# Tuning a minibinder against an actinomycete methyltransferase domain

The target is a methyltransferase type 11 domain-containing protein from Actinomycetes. The site of interest is a helix, the loop after it and a short strand, and the binder is a 91-residue miniprotein that meets it with its first and third helices. All structures and binding effects described here come from computer prediction, not from experiments.

Target sequence: MKMLHVDEDELWRETLVGLSGEVVELGCRDGRTFPTYPAAVTGVHAFEPDPLLRHRARAVAAWTATPVWVRDDPVEALPLDTASIDGAVLHLLLSRCPDPAVVVAELARVVRTSGRLVILEHAGSDDPDALAAVRAGGFSVDTWRTHDPAGLRVVAGAIRAAR

Starting binder sequence: DKKRKEKIKENEKEFMKDMEEFLEELEDKADKTDDEEVKDLLEELKDRYSDLKEFHAIISGGEASEDDDKKLGRLMIEVSDLLIKVSTKLK

Backbone model:
Amino acid sequence: MKMLHVDEDELWRETLVGLSGEVVELGCRDGRTFPTYPAAVTGVHAFEPDPLLRHRARAVAAWTATPVWVRDDPVEALPLDTASIDGAVLHLLLSRCPDPAVVVAELARVVRTSGRLVILEHAGSDDPDALAAVRAGGFSVDTWRTHDPAGLRVVAGAIRAAR
Amino acid sequence: DKKRKEKIKENEKEFMKDMEEFLEELEDKADKTDDEEVKDLLEELKDRYSDLKEFHAIISGGEASEDDDKKLGRLMIEVSDLLIKVSTKLK
Repeated sequence: MKMLHVDEDELWRETLVGLSGEVVELGCRDGRTFPTYPAAVTGVHAFEPDPLLRHRARAVAAWTATPVWVRDDPVEALPLDTASIDGAVLHLLLSRCPDPAVVVAELARVVRTSGRLVILEHAGSDDPDALAAVRAGGFSVDTWRTHDPAGLRVVAGAIRAAR
Repeated sequence: DKKRKEKIKENEKEFMKDMEEFLEELEDKADKTDDEEVKDLLEELKDRYSDLKEFHAIISGGEASEDDDKKLGRLMIEVSDLLIKVSTKLK
């Protein structure tokens, strides 16, 4: 039986459709996004600090056609080369980080110029302002969509700005 | 790309390594409870994980088919589901 989140899966597919090549996903949680990556994505480096969620994500990766490497490395120091990543997904992570600016700086380092960033973050007043952090880190935000009318989840697209 | 696929298969190794650590912790916690339901779930988890280990060893030593990969994934999901159930009950 498919999950009750059919509408969310469609939102993820629509949001991720512009991604291609090598992707980094920060905050992959239990791996819910993995089945929704488009075929153009050749590999995903997925990072999740919570060990139980990470363990589940590894099981989901085994079912997923997209090759996903689930990592336990810290998100503040990604084991990835500068400008080596074509796209990125920021998935409900910044509220779990003591210093979001460091995480965004690492994303800006590894993502190539004109690389795409997909943001799924809370937009509430009690959470870090992910949009401001991402802009300060050198991304231009070009789309903005609220998934839940109550504002619990937000999906935005951004592009790594040229320097 | 072959290096990337080899590293993605590292997920399976890390899954089992972490599972060994989870099981040790859960067995310690289960020894301190009288909850028969959680003890039964832990035994079921250990049985399914044993099946997973045996199957993984078989396909790692030879030529894994597409059907073998699918079966491995199903076993990993089943083990993960049981782990979550036991972990939740043993907080």

The target's helix presents P51, L52, H55, R56, R58, A59, V60, A61, A62 and W63, a mix of nonpolar surface and positive charge. T64 through P67 form the loop, and V68, W69 and V70 the strand. Each trial edits the parent, meaning the best design so far, and is compared with it. Edited positions are always the binder's.

## Trial 1: positions 15, 74 and 83

Changing F to V at position 15, R to L at position 74 and L to S at position 83 makes predicted binding much weaker. In the parent, F15 lies against the target's H55, R58 and A59, R74 against its W63, and L83 against its L52 and H55. The variant has no reliable placement. Smaller side chains may leave this surface poorly covered, but no single edit can be blamed.

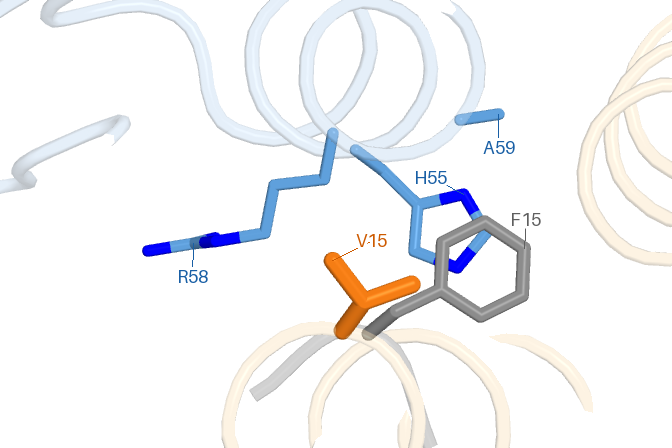
F to V at position 15, overlaid on the parent's pose by target H55, R58 and A59, with the old side chain gray, the new one orange and target residues blue. Each close-up shows one of several predicted models, with close polar atoms joined by dashes; the text counts only contacts that most of the models share.

## Trial 2: position 22

F to S at position 22, in the first helix, is predicted to be very damaging. The ring covers the target's L52 and H55, whereas serine only hydrogen-bonds to H55. Elsewhere, the binder's D18 comes close to the like-charged target D72. A small polar group seems a poor substitute for broad nonpolar contact here.

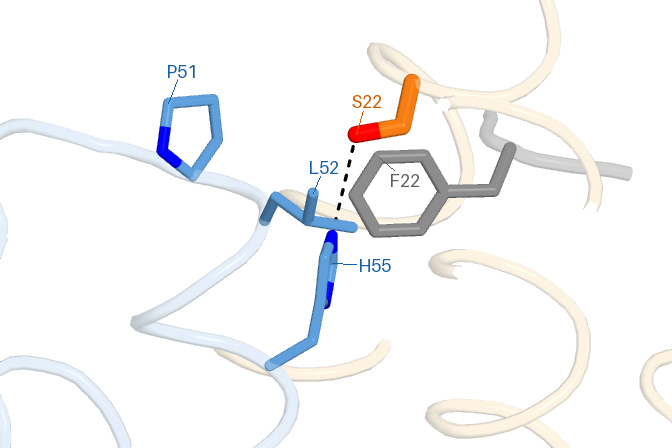
F to S at position 22, with target P51, L52 and H55.

## Trial 3: position 11

With N to W at position 11, predicted affinity is lower. Asparagine rests on the target's R58 and hydrogen-bonds to the strand backbone at V68 and V70. Tryptophan keeps the V68 bond but gives up R58 and V70, leaning on target A61 and A62 instead. A compact amide probably fits the strand's edge better than a bulky ring.

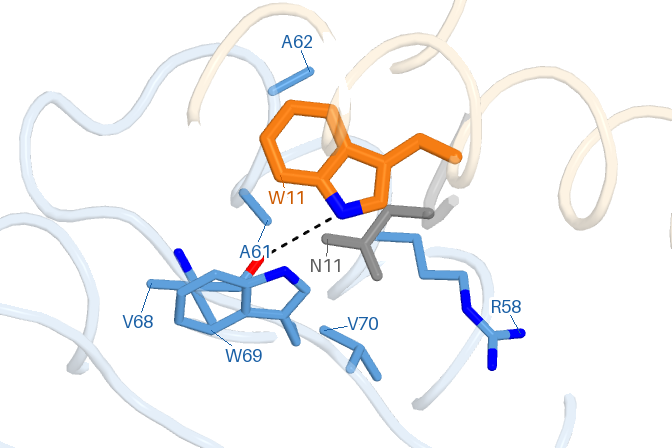
N to W at position 11, with target R58, A61, A62 and V68 to V70.

## Trial 4: positions 74 and 76

A variant with R to Y at position 74 and M to I at position 76 scores far below the parent. Both sit in the third helix. Tyrosine still meets the target's W63, but isoleucine touches only A59, where methionine also reaches A62. The binder shifts, and its N11 and I77 lose contact with target R58 and R56, respectively. Methionine's reach may matter, though either edit could be responsible.

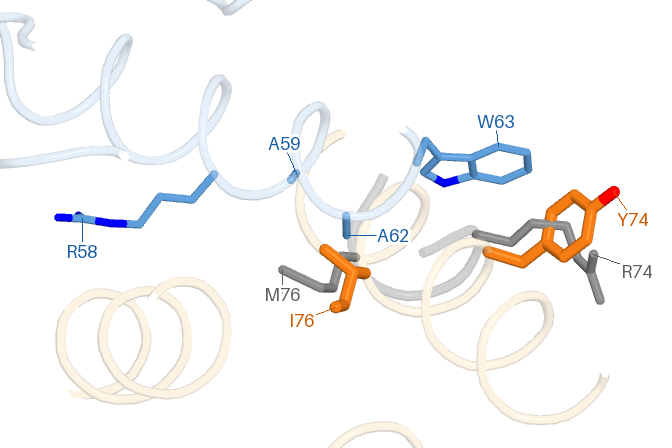
M to I at position 76 and R to Y at position 74, with target R58, A59, A62 and W63.

## Trial 5: positions 70, 74 and 80

Predicted binding is reduced by K to V at position 70, R to E at position 74 and S to E at position 80. Position 70 grazes the target's W63 before and after, and position 74 stays against it. Where serine hydrogen-bonds to target R56, glutamate forms a salt bridge and also bonds to H55, while the binder's I77 loses R56. The contacts look richer, so they do not readily explain the decline.

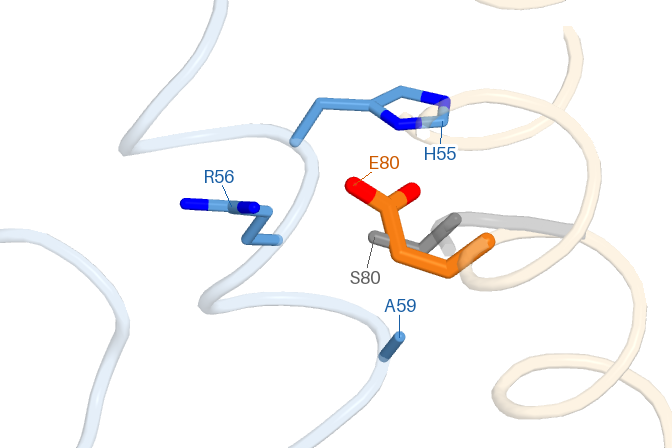
S to E at position 80, with target H55, R56 and A59.

## Trial 6: positions 8, 11 and 81

Together, I to W at position 8, N to W at position 11 and D to S at position 81 leave predicted affinity far lower. The parent's I8 touches the target's P67, N11 bonds to its strand, and D81 pairs with its R56. No dependable complex emerges for the variant. W11 is unfavorable alone, and further bulk or the missing charge may add to the cost.

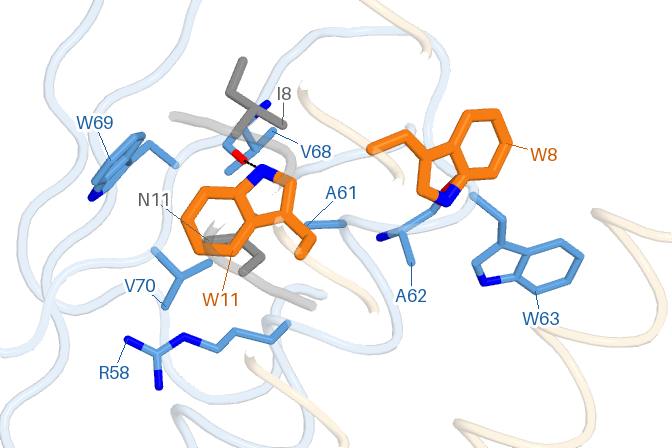
N to W at position 11 and I to W at position 8, with target R58, A61 to W63 and V68 to V70.

## Trial 7: positions 8, 11 and 81

The edits are I to V at position 8, N to R at position 11 and D to R at position 81, and predicted binding is weaker. The binder docks differently: V8 makes no lasting contact, R11 lies against target R163, and R81 forms a salt bridge with target D99. The new arginines would otherwise face the target's R58 and R56, so charge repulsion may explain the move.

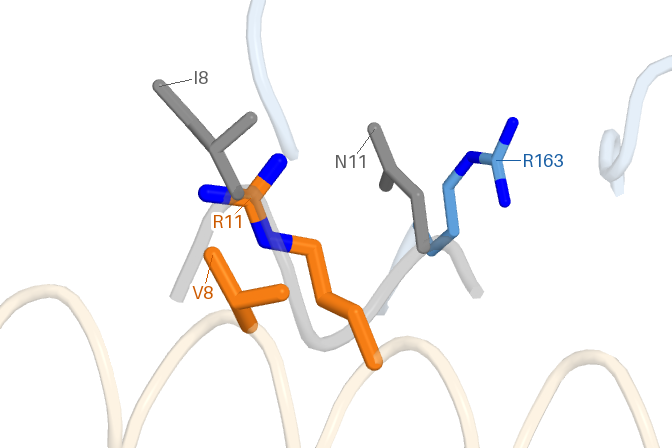
N to R at position 11 and I to V at position 8, with target R163 and the parent overlaid on the variant's pose.

## Trial 8: positions 7, 11 and 77

Combining K to M at position 7, N to W at position 11 and I to M at position 77 is predicted to be highly damaging. In the parent, K7 rests on the target's W69 and I77 spans its R56, A59 and V60. The variant's position is too uncertain to read contacts from. W11 is again a suspect, and the methionines cannot be judged separately.

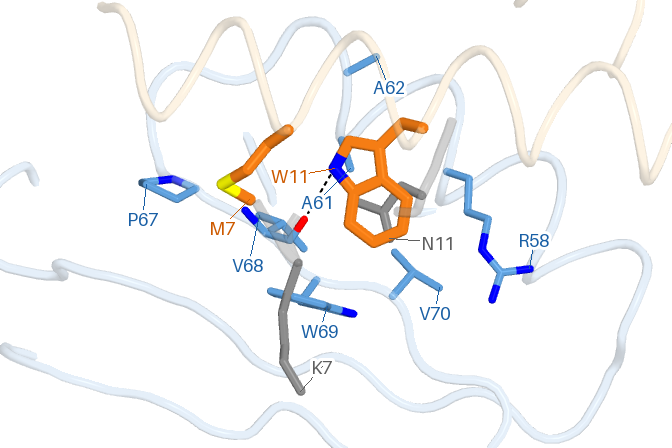
N to W at position 11 and K to M at position 7, with target R58, A61, A62 and P67 to V70.

## Trial 9: positions 15 and 22

After F to L at position 15 and F to A at position 22, predicted binding is sharply reduced. The parent's rings flank the target's H55, with F15 extending to R58 and A59 and F22 to L52. Without them, no convincing binding mode appears. Both replacements are nonpolar, which suggests that size or flat shape matters at one or both positions.

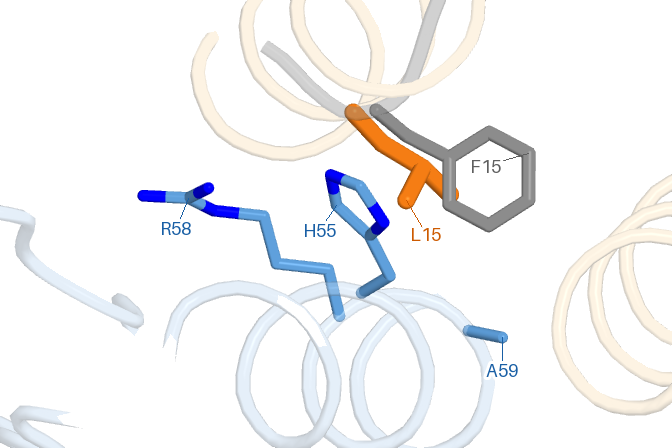
F to L at position 15, with target H55, R58 and A59.

## Trial 10: positions 14 and 15

With E to I at position 14 and F to Y at position 15, predicted binding is stronger, and this variant becomes the parent. Like glutamate, isoleucine lies against the target's R58, where it may better suit arginine's hydrocarbon stem. Tyrosine keeps a ring against target H55 and R58, and its backbone still bonds to H55, though the A59 contact lapses. The contacts show no obvious gain, and the credit cannot be divided.

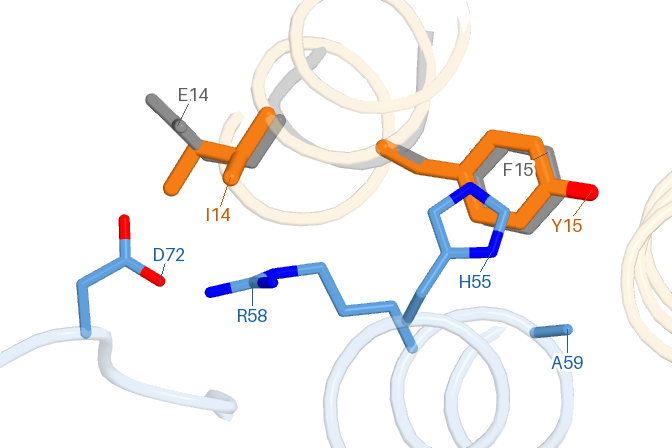
F to Y at position 15 and E to I at position 14, with target H55, R58, A59 and D72.

## Trial 11: positions 4, 8 and 80

R to A at position 4, I to Q at position 8 and S to A at position 80 are jointly predicted to be advantageous, and all carry forward. Alanine at position 4 only brushes the target's P67, which arginine rests on in the parent. Glutamine reaches target A62, whereas I8 in this parent has no consistent partner. A80, like serine, sits against target R56.

The binder's M19 and D81 also settle against target H55 and R56, respectively, although Y15 loses its backbone bond to H55. A closer fit along the target helix may account for the gain.

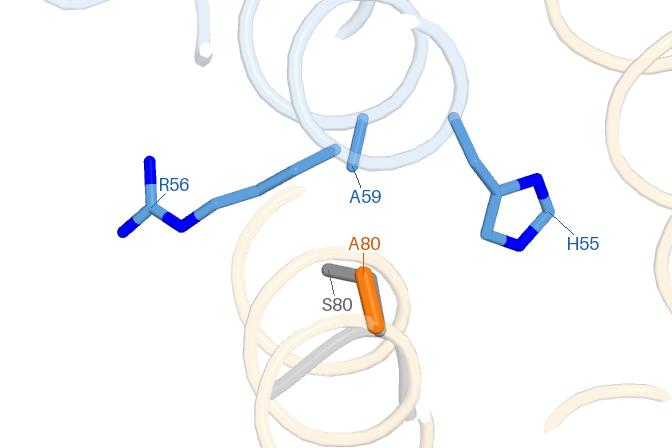
S to A at position 80, with target H55, R56 and A59.

## Trial 12: positions 22 and 83

Predicted affinity is much lower with F to D at position 22 and L to F at position 83. Aspartate hydrogen-bonds to the target's H55 but leaves P51 and L52, which F22 covers in this parent. F83 keeps leucine's contacts with target L52 and H55, while the binder's D81 and I84 no longer press against R56. The result echoes serine at position 22 and points to the lost ring, though F83 may contribute.

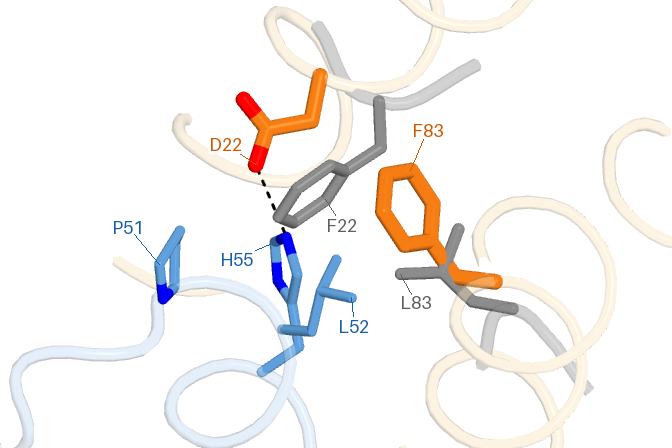
F to D at position 22 and L to F at position 83, with target P51, L52 and H55.

## Trial 13: position 83

L to I at position 83 is predicted to be tolerated, scoring about level with the parent, which stays in place. Isoleucine only skims the target's L52 and H55, where leucine sits firmly, and the binder's F22 loses target P51. This position seems to allow some slack, at least between similar nonpolar side chains.

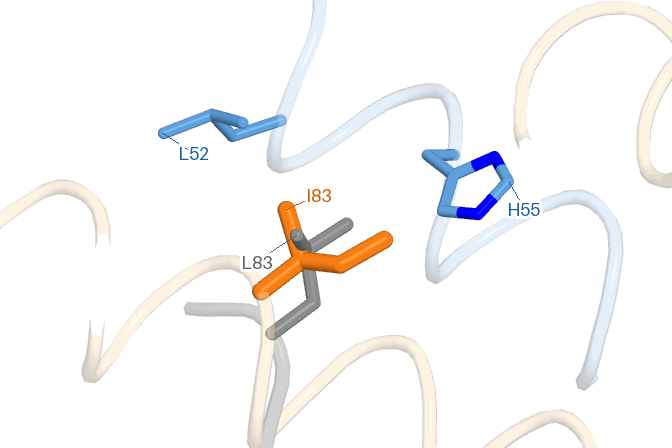
L to I at position 83, with target L52 and H55.

## Trial 14: position 7

Predicted binding is improved by K to P at position 7, and the edit joins the parent. Lysine touches only the target's W69, while proline nestles against P67, V68 and W69. The binder's K3 loses a salt bridge to target E22, but its D18 is no longer close to target D72. Proline often disrupts helices, yet near the start of this one its compact ring appears to suit the loop and strand.

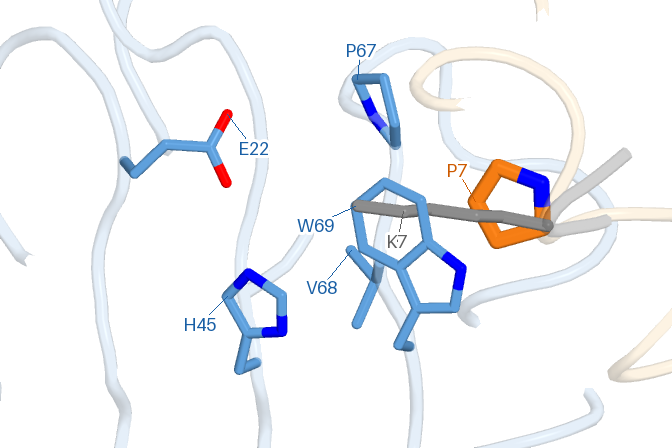
K to P at position 7, with target E22, H45, P67, V68 and W69.

## Trial 15: position 15

Y to K at position 15 makes predicted binding far weaker. The parent's tyrosine lies on the target's H55 and A59, and the lysine variant cannot be placed with confidence. The likely reason is the loss of a flat ring, perhaps compounded by a positive charge near target R58.

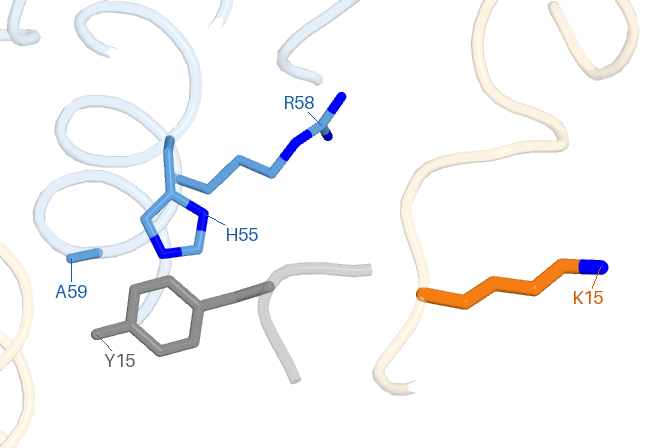
Y to K at position 15, overlaid on the parent's pose by target H55, R58 and A59.

## Trial 16: position 3

With K to R at position 3, predicted binding is essentially unchanged, and the edit is not kept. Lysine hardly reaches the target's W69, while arginine rests on it and forms a salt bridge with target E22. These contacts at the tip of the helix may be too exposed to add much.

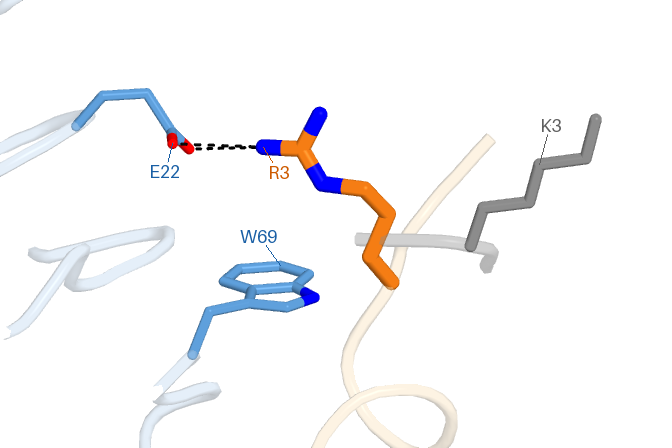
K to R at position 3, with target E22 and W69.

## Trial 17: positions 15, 19 and 81

A variant carrying Y to I at position 15, M to I at position 19 and D to V at position 81 scores far below the parent. Y15 and M19 both meet the target's H55 in the parent, and D81 pairs with its R56. The variant yields no trustworthy arrangement. Losing the ring fits the earlier results at position 15, but the other edits may share the cost.

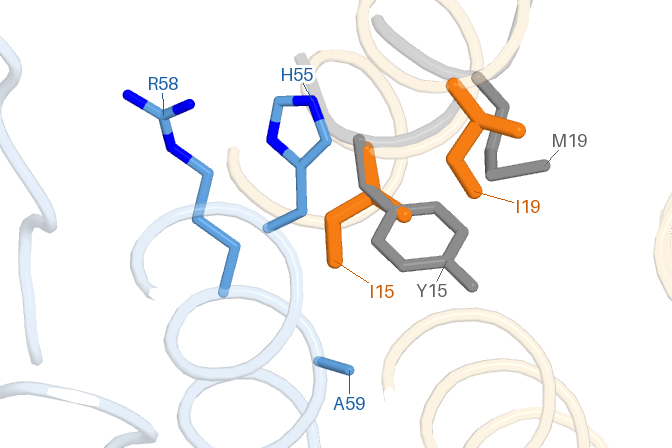
Y to I at position 15 and M to I at position 19, with target H55, R58 and A59.

## The resulting design

The best design comes from trial 14 and combines A4, P7, Q8, I14, Y15 and A80. Its predicted binding is much stronger than the starting binder's, and its interface is modelled with confidence.

Final binder sequence: DKKAKEPQKENEKIYMKDMEEFLEELEDKADKTDDEEVKDLLEELKDRYSDLKEFHAIISGGEASEDDDKKLGRLMIEVADLLIKVSTKLK

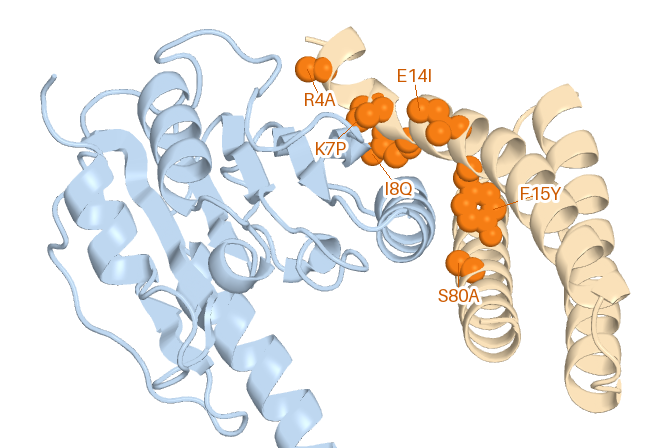
The whole final complex, with the target pale blue, the binder pale orange and side chains that differ from the start as orange spheres.

## What this target wants from a binder

The predictions favor aromatic rings on either side of the target's H55: tyrosine or phenylalanine at binder position 15, and phenylalanine at position 22, which also covers target P51 and L52. Every variant lacking either ring is predicted to bind far more weakly.

Along the target's loop and strand, they favor proline at binder position 7 and asparagine at position 11, which bonds to the backbone of target V68. The binder's Q8, bonded to the backbone of target T64, and I14, against target R58, also fit, though neither is tested alone.

On the binder's third helix, the favored design places M76 and I77 over the target's A59, a small A80 and an acidic D81 against its R56, and L83, I84 and S87 by its L52. Isoleucine serves about as well at position 83, while the other preferences here are less certain because no trial isolates them.

The predictions argue against tryptophan at position 11, small polar residues at position 22 and, more tentatively, positive charges facing the target's R56 and R58. An added salt bridge is no assurance of better predicted binding on this surface, where close nonpolar fit seems to count for more.